# Designing a minibinder for hydrogenase 3 maturation protease

The target, hydrogenase 3 maturation protease from Bacillota: MSGLADFLAETLAGARVAVLGVGSELCRDDAAGLYAVARMEKEPGLAGLLLLSGGSAPETFTGAIKTFAPDVLFVVDAAYMDLPAGSFQLLPYEKAAGLSFSTHMLPLPLMMDYIRSECGCACYVVGIQPADTSQGIGMSPRVREGARRLAKMFGEAARKQLKTGN

The starting binder: MKDIYEELKKEFPKKELAKLFGKIPDHFAKQREKAEGKSLEELLKLVEEEDNPPSKLVLLFFALNEVKDPKKAEEVKKEIVEVAREILK

A model of the two together, with the target as the first chain:
């Protein structure tokens, strides 16, 4: 069992959580964060989360995030982490700018600093390791499966809280 | 592009960075439309013609994303910091 799964179980148990997927469907595996959020929308147990597909312009969602007033924001993005394709891990958002691949123009940490200041929320990046971010539509199979596994991990963590009284 | 956030952190406290971001989001949609598909030279011309500091900052972010030459990148980063300081006055 990964440390991320335990972290998610604790976080989802008592916090208002938002998830923002970022990236571009036009650059192969750069769609990984978008696909993960789309899969989360279908996972049982996640209806209470604010799930946003930020695309290449995630800054346009700061108003919606502020209105929801999360305790925790997760940003899901493709990140070169020197791991096998489709692997994912939690990163401090300050480190994400050096590891992230994305077609959006605004540095994500600047946006996340604003949200943290306005909402008082904790902010995290979940990086998904890409294999191919060249121009083109369609994710590699390993990255698509990694994004699916991440979405399932969120759902399982949420459902685990409903089953335990302790 | 990735070290511009580190440069801004050196120059501005976190509270001021949050204030800076609060002033620019409405400008991104408009300037993205103008900036789409432009070369670095065309973007820098748009920067020169732009009189609104938040809009100019957004255009500079788009320009930095197109820069290949490290010396030019440093020039653009310096201008980003200068315009950010003007916005925060």

Every structure and every gain, loss or tie described here is computed, not measured.

## 1. p.Ala18Leu

Is p.Ala18Leu an upgrade? No, it is a predicted downgrade. Ala18, in the binder's helix 2, just grazes the target's Asp113, Tyr114 and Ser117. With leucine, the binder has no reliable modelled placement, perhaps because this spot has little room for a larger side chain.

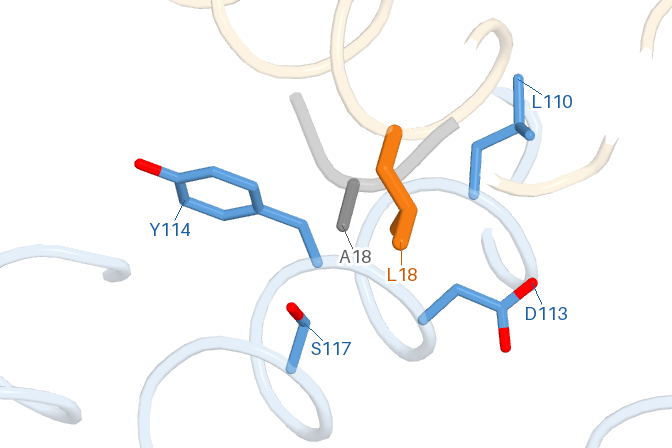
p.Ala18Leu, with the old side chain in gray, the new one in orange, and target residues Leu110, Asp113, Tyr114 and Ser117 in blue. Throughout, dashed lines are the polar contacts of just the one model drawn; the description keeps to bonds found in a majority of the models.

## 2. p.Tyr5Ile

What happens to binding if we go with p.Tyr5Ile? It is predicted to weaken. Tyr5, in binder helix 1, rests against the target's Pro109, Leu110 and Asp113 and hydrogen-bonds to that aspartate. Isoleucine has neither ring nor hydroxyl, which may be why the variant's binding position becomes uncertain.

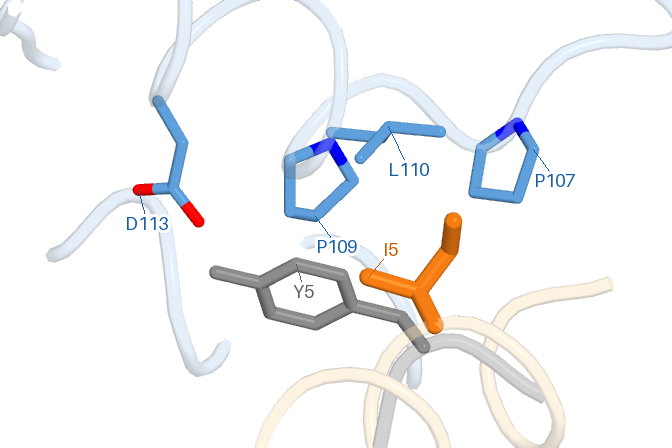
p.Tyr5Ile laid onto the earlier design's pose, beside target Pro109, Leu110 and Asp113.

## 3. p.Arg32Phe

Is p.Arg32Phe affinity-enhancing, affinity-reducing or neutral? Affinity-reducing, by prediction. From binder helix 2, Arg32 forms a salt bridge with the target's Glu59, hydrogen-bonds to the Ser56 backbone and lies against Ala57. Phenylalanine can make neither polar interaction, a likely reason no dependable complex emerges.

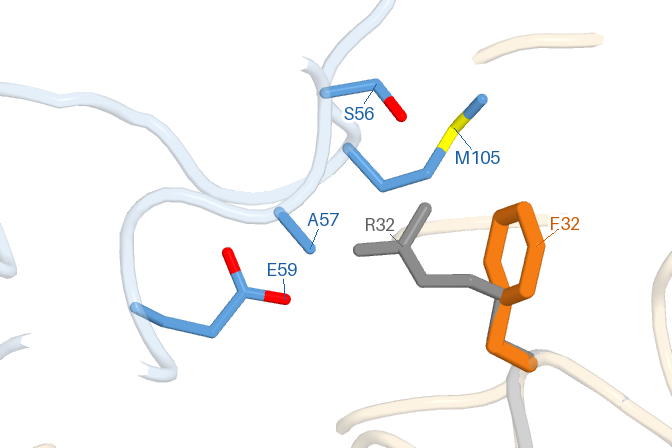
p.Arg32Phe overlaid on the earlier design's pose, near target Ser56, Ala57 and Glu59.

## 4. p.Phe21Leu

How would p.Phe21Leu change engagement with the target? It is expected to weaken it. Phe21, in binder helix 2, nestles among the target's Glu59, Thr62, Leu106, Leu110, Met111 and Tyr114. Leucine is also hydrophobic but probably too small to fill this largely nonpolar site, and the variant cannot be placed with confidence.

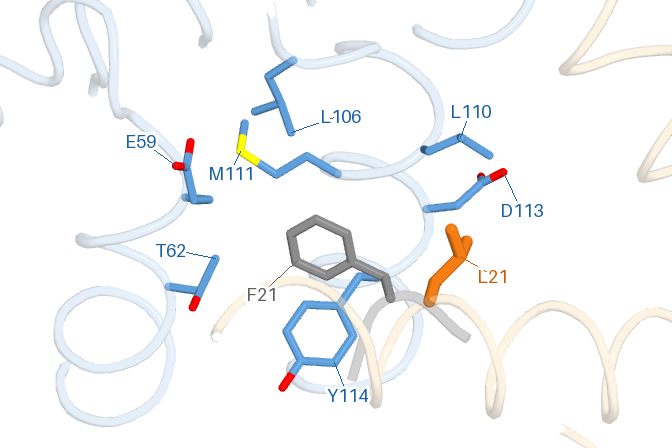
p.Phe21Leu among target Leu106, Leu110, Met111 and Tyr114.

## 5. p.Phe21Val

Is the effect of p.Phe21Val on affinity positive, negative or null? The computed effect is negative. Valine offers the same site even less surface, and the placement is again unreliable. Both replacements suggest that the ring's size and shape matter beyond hydrophobicity alone.

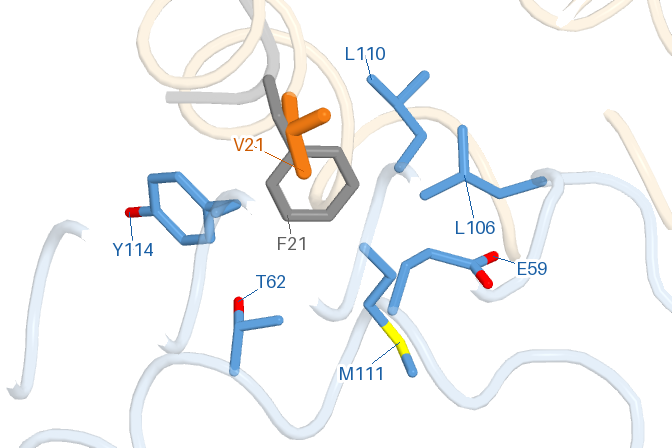
p.Phe21Val with target Glu59, Thr62, Leu110 and Tyr114.

## 6. p.Glu6Lys

How would p.Glu6Lys change the interaction? It is predicted to weaken it. Glu6, in binder helix 1, only brushes the target's Glu94. Lysine would put an opposite charge beside that acid, yet no convincing complex results. The contacts do not explain this loss.

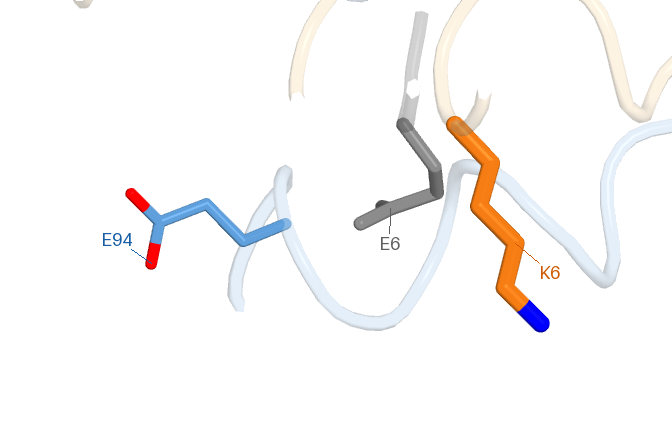
p.Glu6Lys near target Glu94.

## 7. p.Gly22Asp

Is p.Gly22Asp an upgrade? No, the prediction is a downgrade. Gly22, in binder helix 2, lies at the fringe of the target's Tyr114. With aspartate, the binder's position is in doubt, possibly because a carboxylate is costly to shield from water beside an aromatic ring.

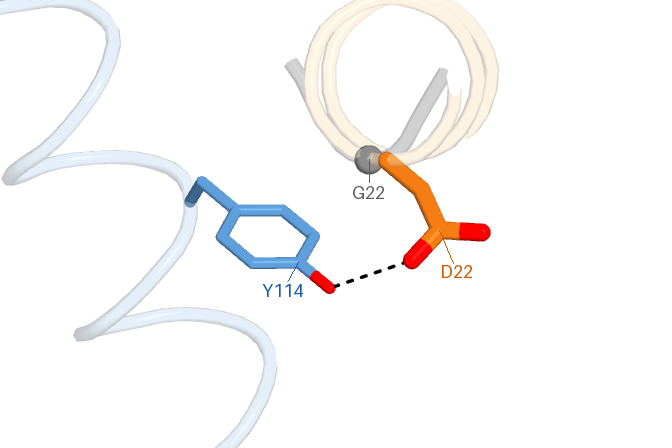
p.Gly22Asp beside target Tyr114.

## 8. p.Leu17Ser

What happens to binding with p.Leu17Ser? It is predicted to improve, and this variant becomes the running best. Leu17, in binder helix 2, leaned on the target's Leu110, whereas serine only skims Leu110 and Asp113. Elsewhere, binder Tyr5 gains contact with target Glu94 and binder Ala18 with target Asp113, while binder Lys2 leaves target Ala97. A polar residue may suit the neighborhood of Asp113 better, or the neighboring residues may simply settle more favorably.

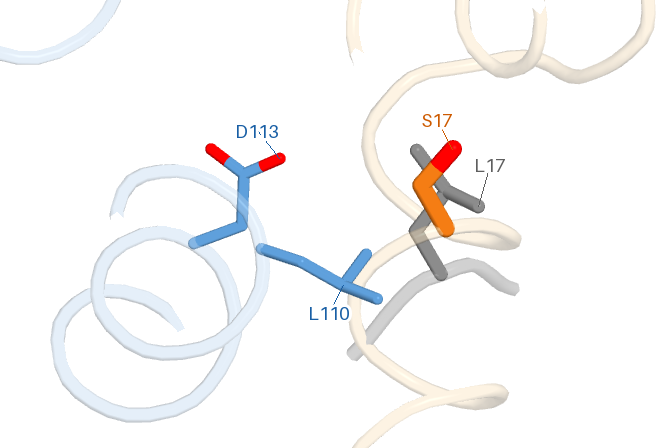
p.Leu17Ser next to target Leu110 and Asp113.

## 9. p.Gly22Ser

Does p.Gly22Ser enhance affinity, reduce it or leave it alone? It is predicted to be about neutral, so it is not kept. Serine sits against the target's Tyr114, which glycine hardly reached. Binder Lys14 picks up target Glu94 but loses its hydrogen bond to Tyr93 and its contact with Asp113, and binder Met1 parts from target Met105. These shifts may cancel. Position 22 appears to tolerate a small, uncharged side chain.

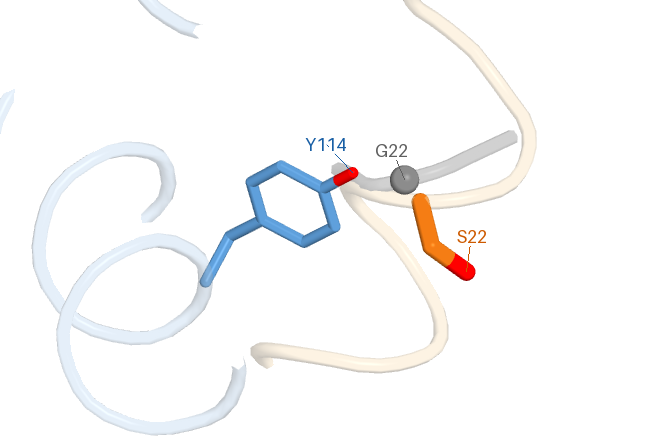
p.Gly22Ser beside target Tyr114.

## 10. p.Glu82Lys

How would p.Glu82Lys alter engagement? Modelled engagement is roughly unchanged, and the running best stands. Neither residue at this position in binder helix 5 makes lasting contact with the target, which probably explains why reversing the charge matters so little.

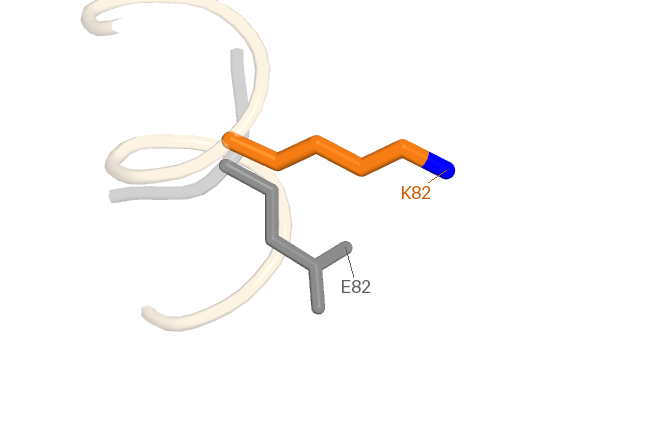
p.Glu82Lys, with no target residue close enough to draw.

## 11. p.Ser17Arg

Is the effect of p.Ser17Arg on affinity positive, negative or null? Positive, as predicted, making this the new running best. Where serine made only glancing contact, arginine lies along the target's Asp113 and forms a salt bridge with it. That pairing plausibly outweighs two losses: binder Lys14's hydrogen bond to target Tyr93 and binder Ala18's contact with target Asp113.

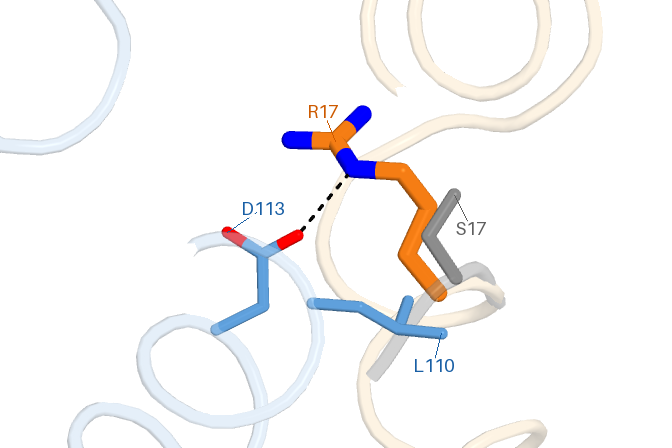
p.Ser17Arg with target Leu110 and Asp113.

## 12. p.Tyr5Arg

How would p.Tyr5Arg change the interaction? It is expected to weaken it greatly. In the running best, binder Tyr5 touches the target's Glu94, Pro109, Leu110 and Asp113, still hydrogen-bonding to the last. Arginine could in principle pair with either acid, but no trustworthy binding arrangement appears. As with isoleucine, the likely problem is losing a flat ring that covers nonpolar surface while holding a hydroxyl in place.

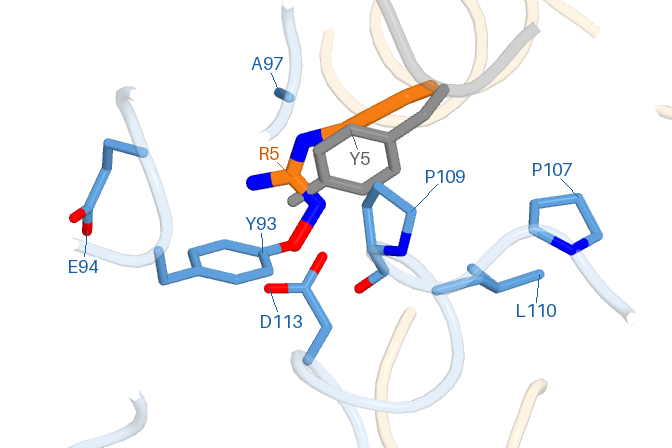
p.Tyr5Arg with target Glu94, Pro109, Leu110 and Asp113.

## 13. p.Pro25Lys

Is p.Pro25Lys an upgrade? Yes, a large predicted upgrade, and it becomes the running best. Pro25, in binder helix 2, had no consistent target contact. Lysine reaches the target's Tyr114, although binder Phe61 loses touch with target Leu106. Lysine's long chain suits an aromatic neighbor, and removing proline may also regularize the helix. This variant cannot separate those explanations.

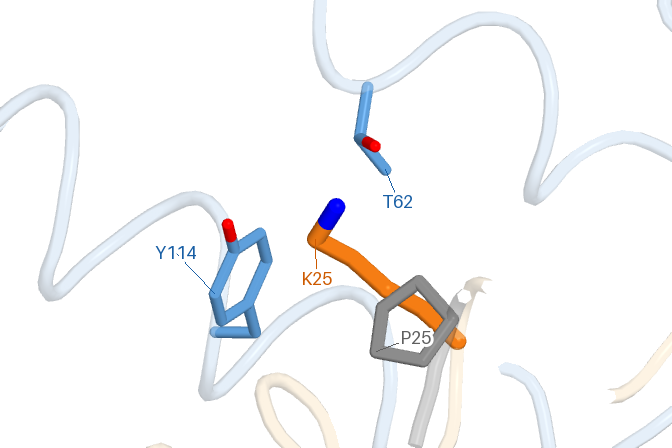
p.Pro25Lys near target Thr62 and Tyr114.

## 14. p.Asp3His

What happens to binding if we choose p.Asp3His? Predicted binding stays about the same, and the replacement is not carried forward. Asp3, in the binder's opening loop, scarcely meets the target's Gly98, and histidine holds no contact at all. So faint a touch probably contributes little.

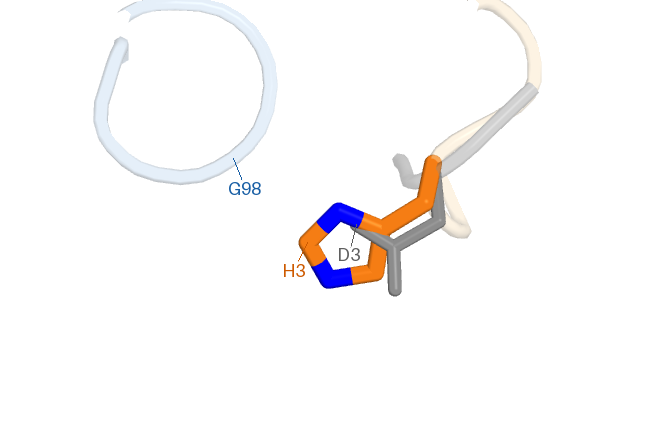
p.Asp3His near target Gly98.

## 15. p.Arg32Ala

Is p.Arg32Ala affinity-enhancing, affinity-reducing or neutral? It is computed to reduce affinity, so the running best stays. Binder Arg32 lies against the target's Ala57 and forms a salt bridge with Glu59, and alanine reaches neither. Binder Ile4 also loses target Pro107. Since both a large and a small uncharged replacement fare worse, arginine's charge and reach are probably what count.

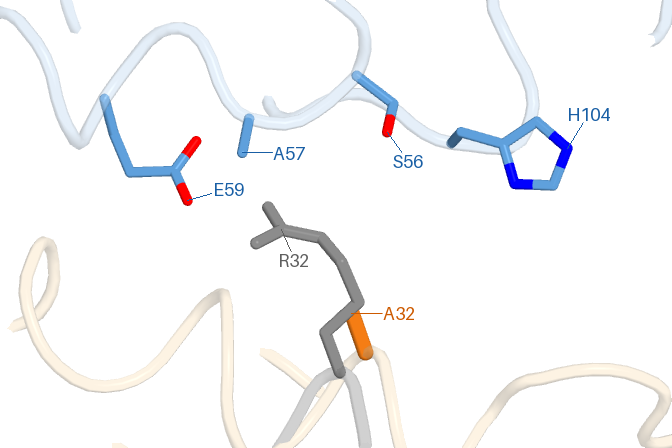
p.Arg32Ala with target Ser56, Ala57 and Glu59.

## The best design

The overall best carries p.Leu17Arg+p.Pro25Lys, with position 17 reached by way of serine. It has a confidently modelled interface and is predicted to bind far better than the starting design.

Its sequence: MKDIYEELKKEFPKKERAKLFGKIKDHFAKQREKAEGKSLEELLKLVEEEDNPPSKLVLLFFALNEVKDPKKAEEVKKEIVEVAREILK

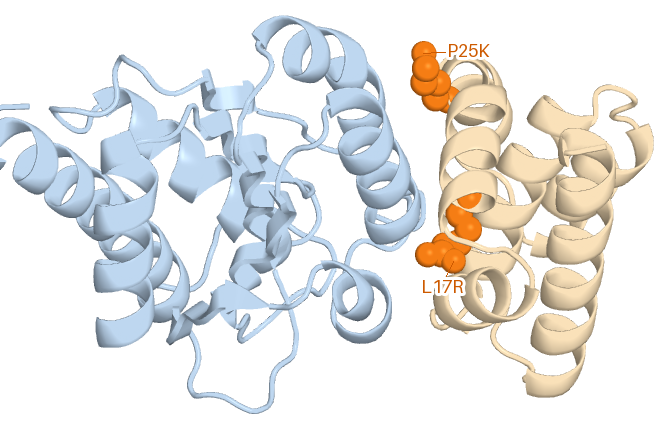
The whole final complex, with the target in pale blue, the binder in pale orange and the side chains that differ from the start as orange spheres.

## What the predictions favor

The predictions favor aromatic anchors on the target's nonpolar patch: binder Tyr5 against target Pro109 and Leu110, with a hydrogen bond to Asp113, and binder Phe21 against target Leu110, Met111 and Tyr114. Around these, they favor long, positively charged side chains: binder Arg17 paired with target Asp113, binder Arg32 with target Glu59, and binder Lys25 along target Tyr114.

Binder Ile4, Leu8, Phe28 and Phe61 add hydrophobic contact across target Leu106, Pro107 and Leu110, and binder Asn65 hydrogen-bonds to the backbone of target Thr103. These positions were not varied, so their importance is untested.

On the binder, the predictions argue against giving up either aromatic anchor, removing the charge at 32, putting leucine's bulk at 18 or placing aspartate at 22. Nor do they reward positive charge everywhere: it is about neutral at 82 and unfavorable at 5 and 6, even with the target's acids nearby.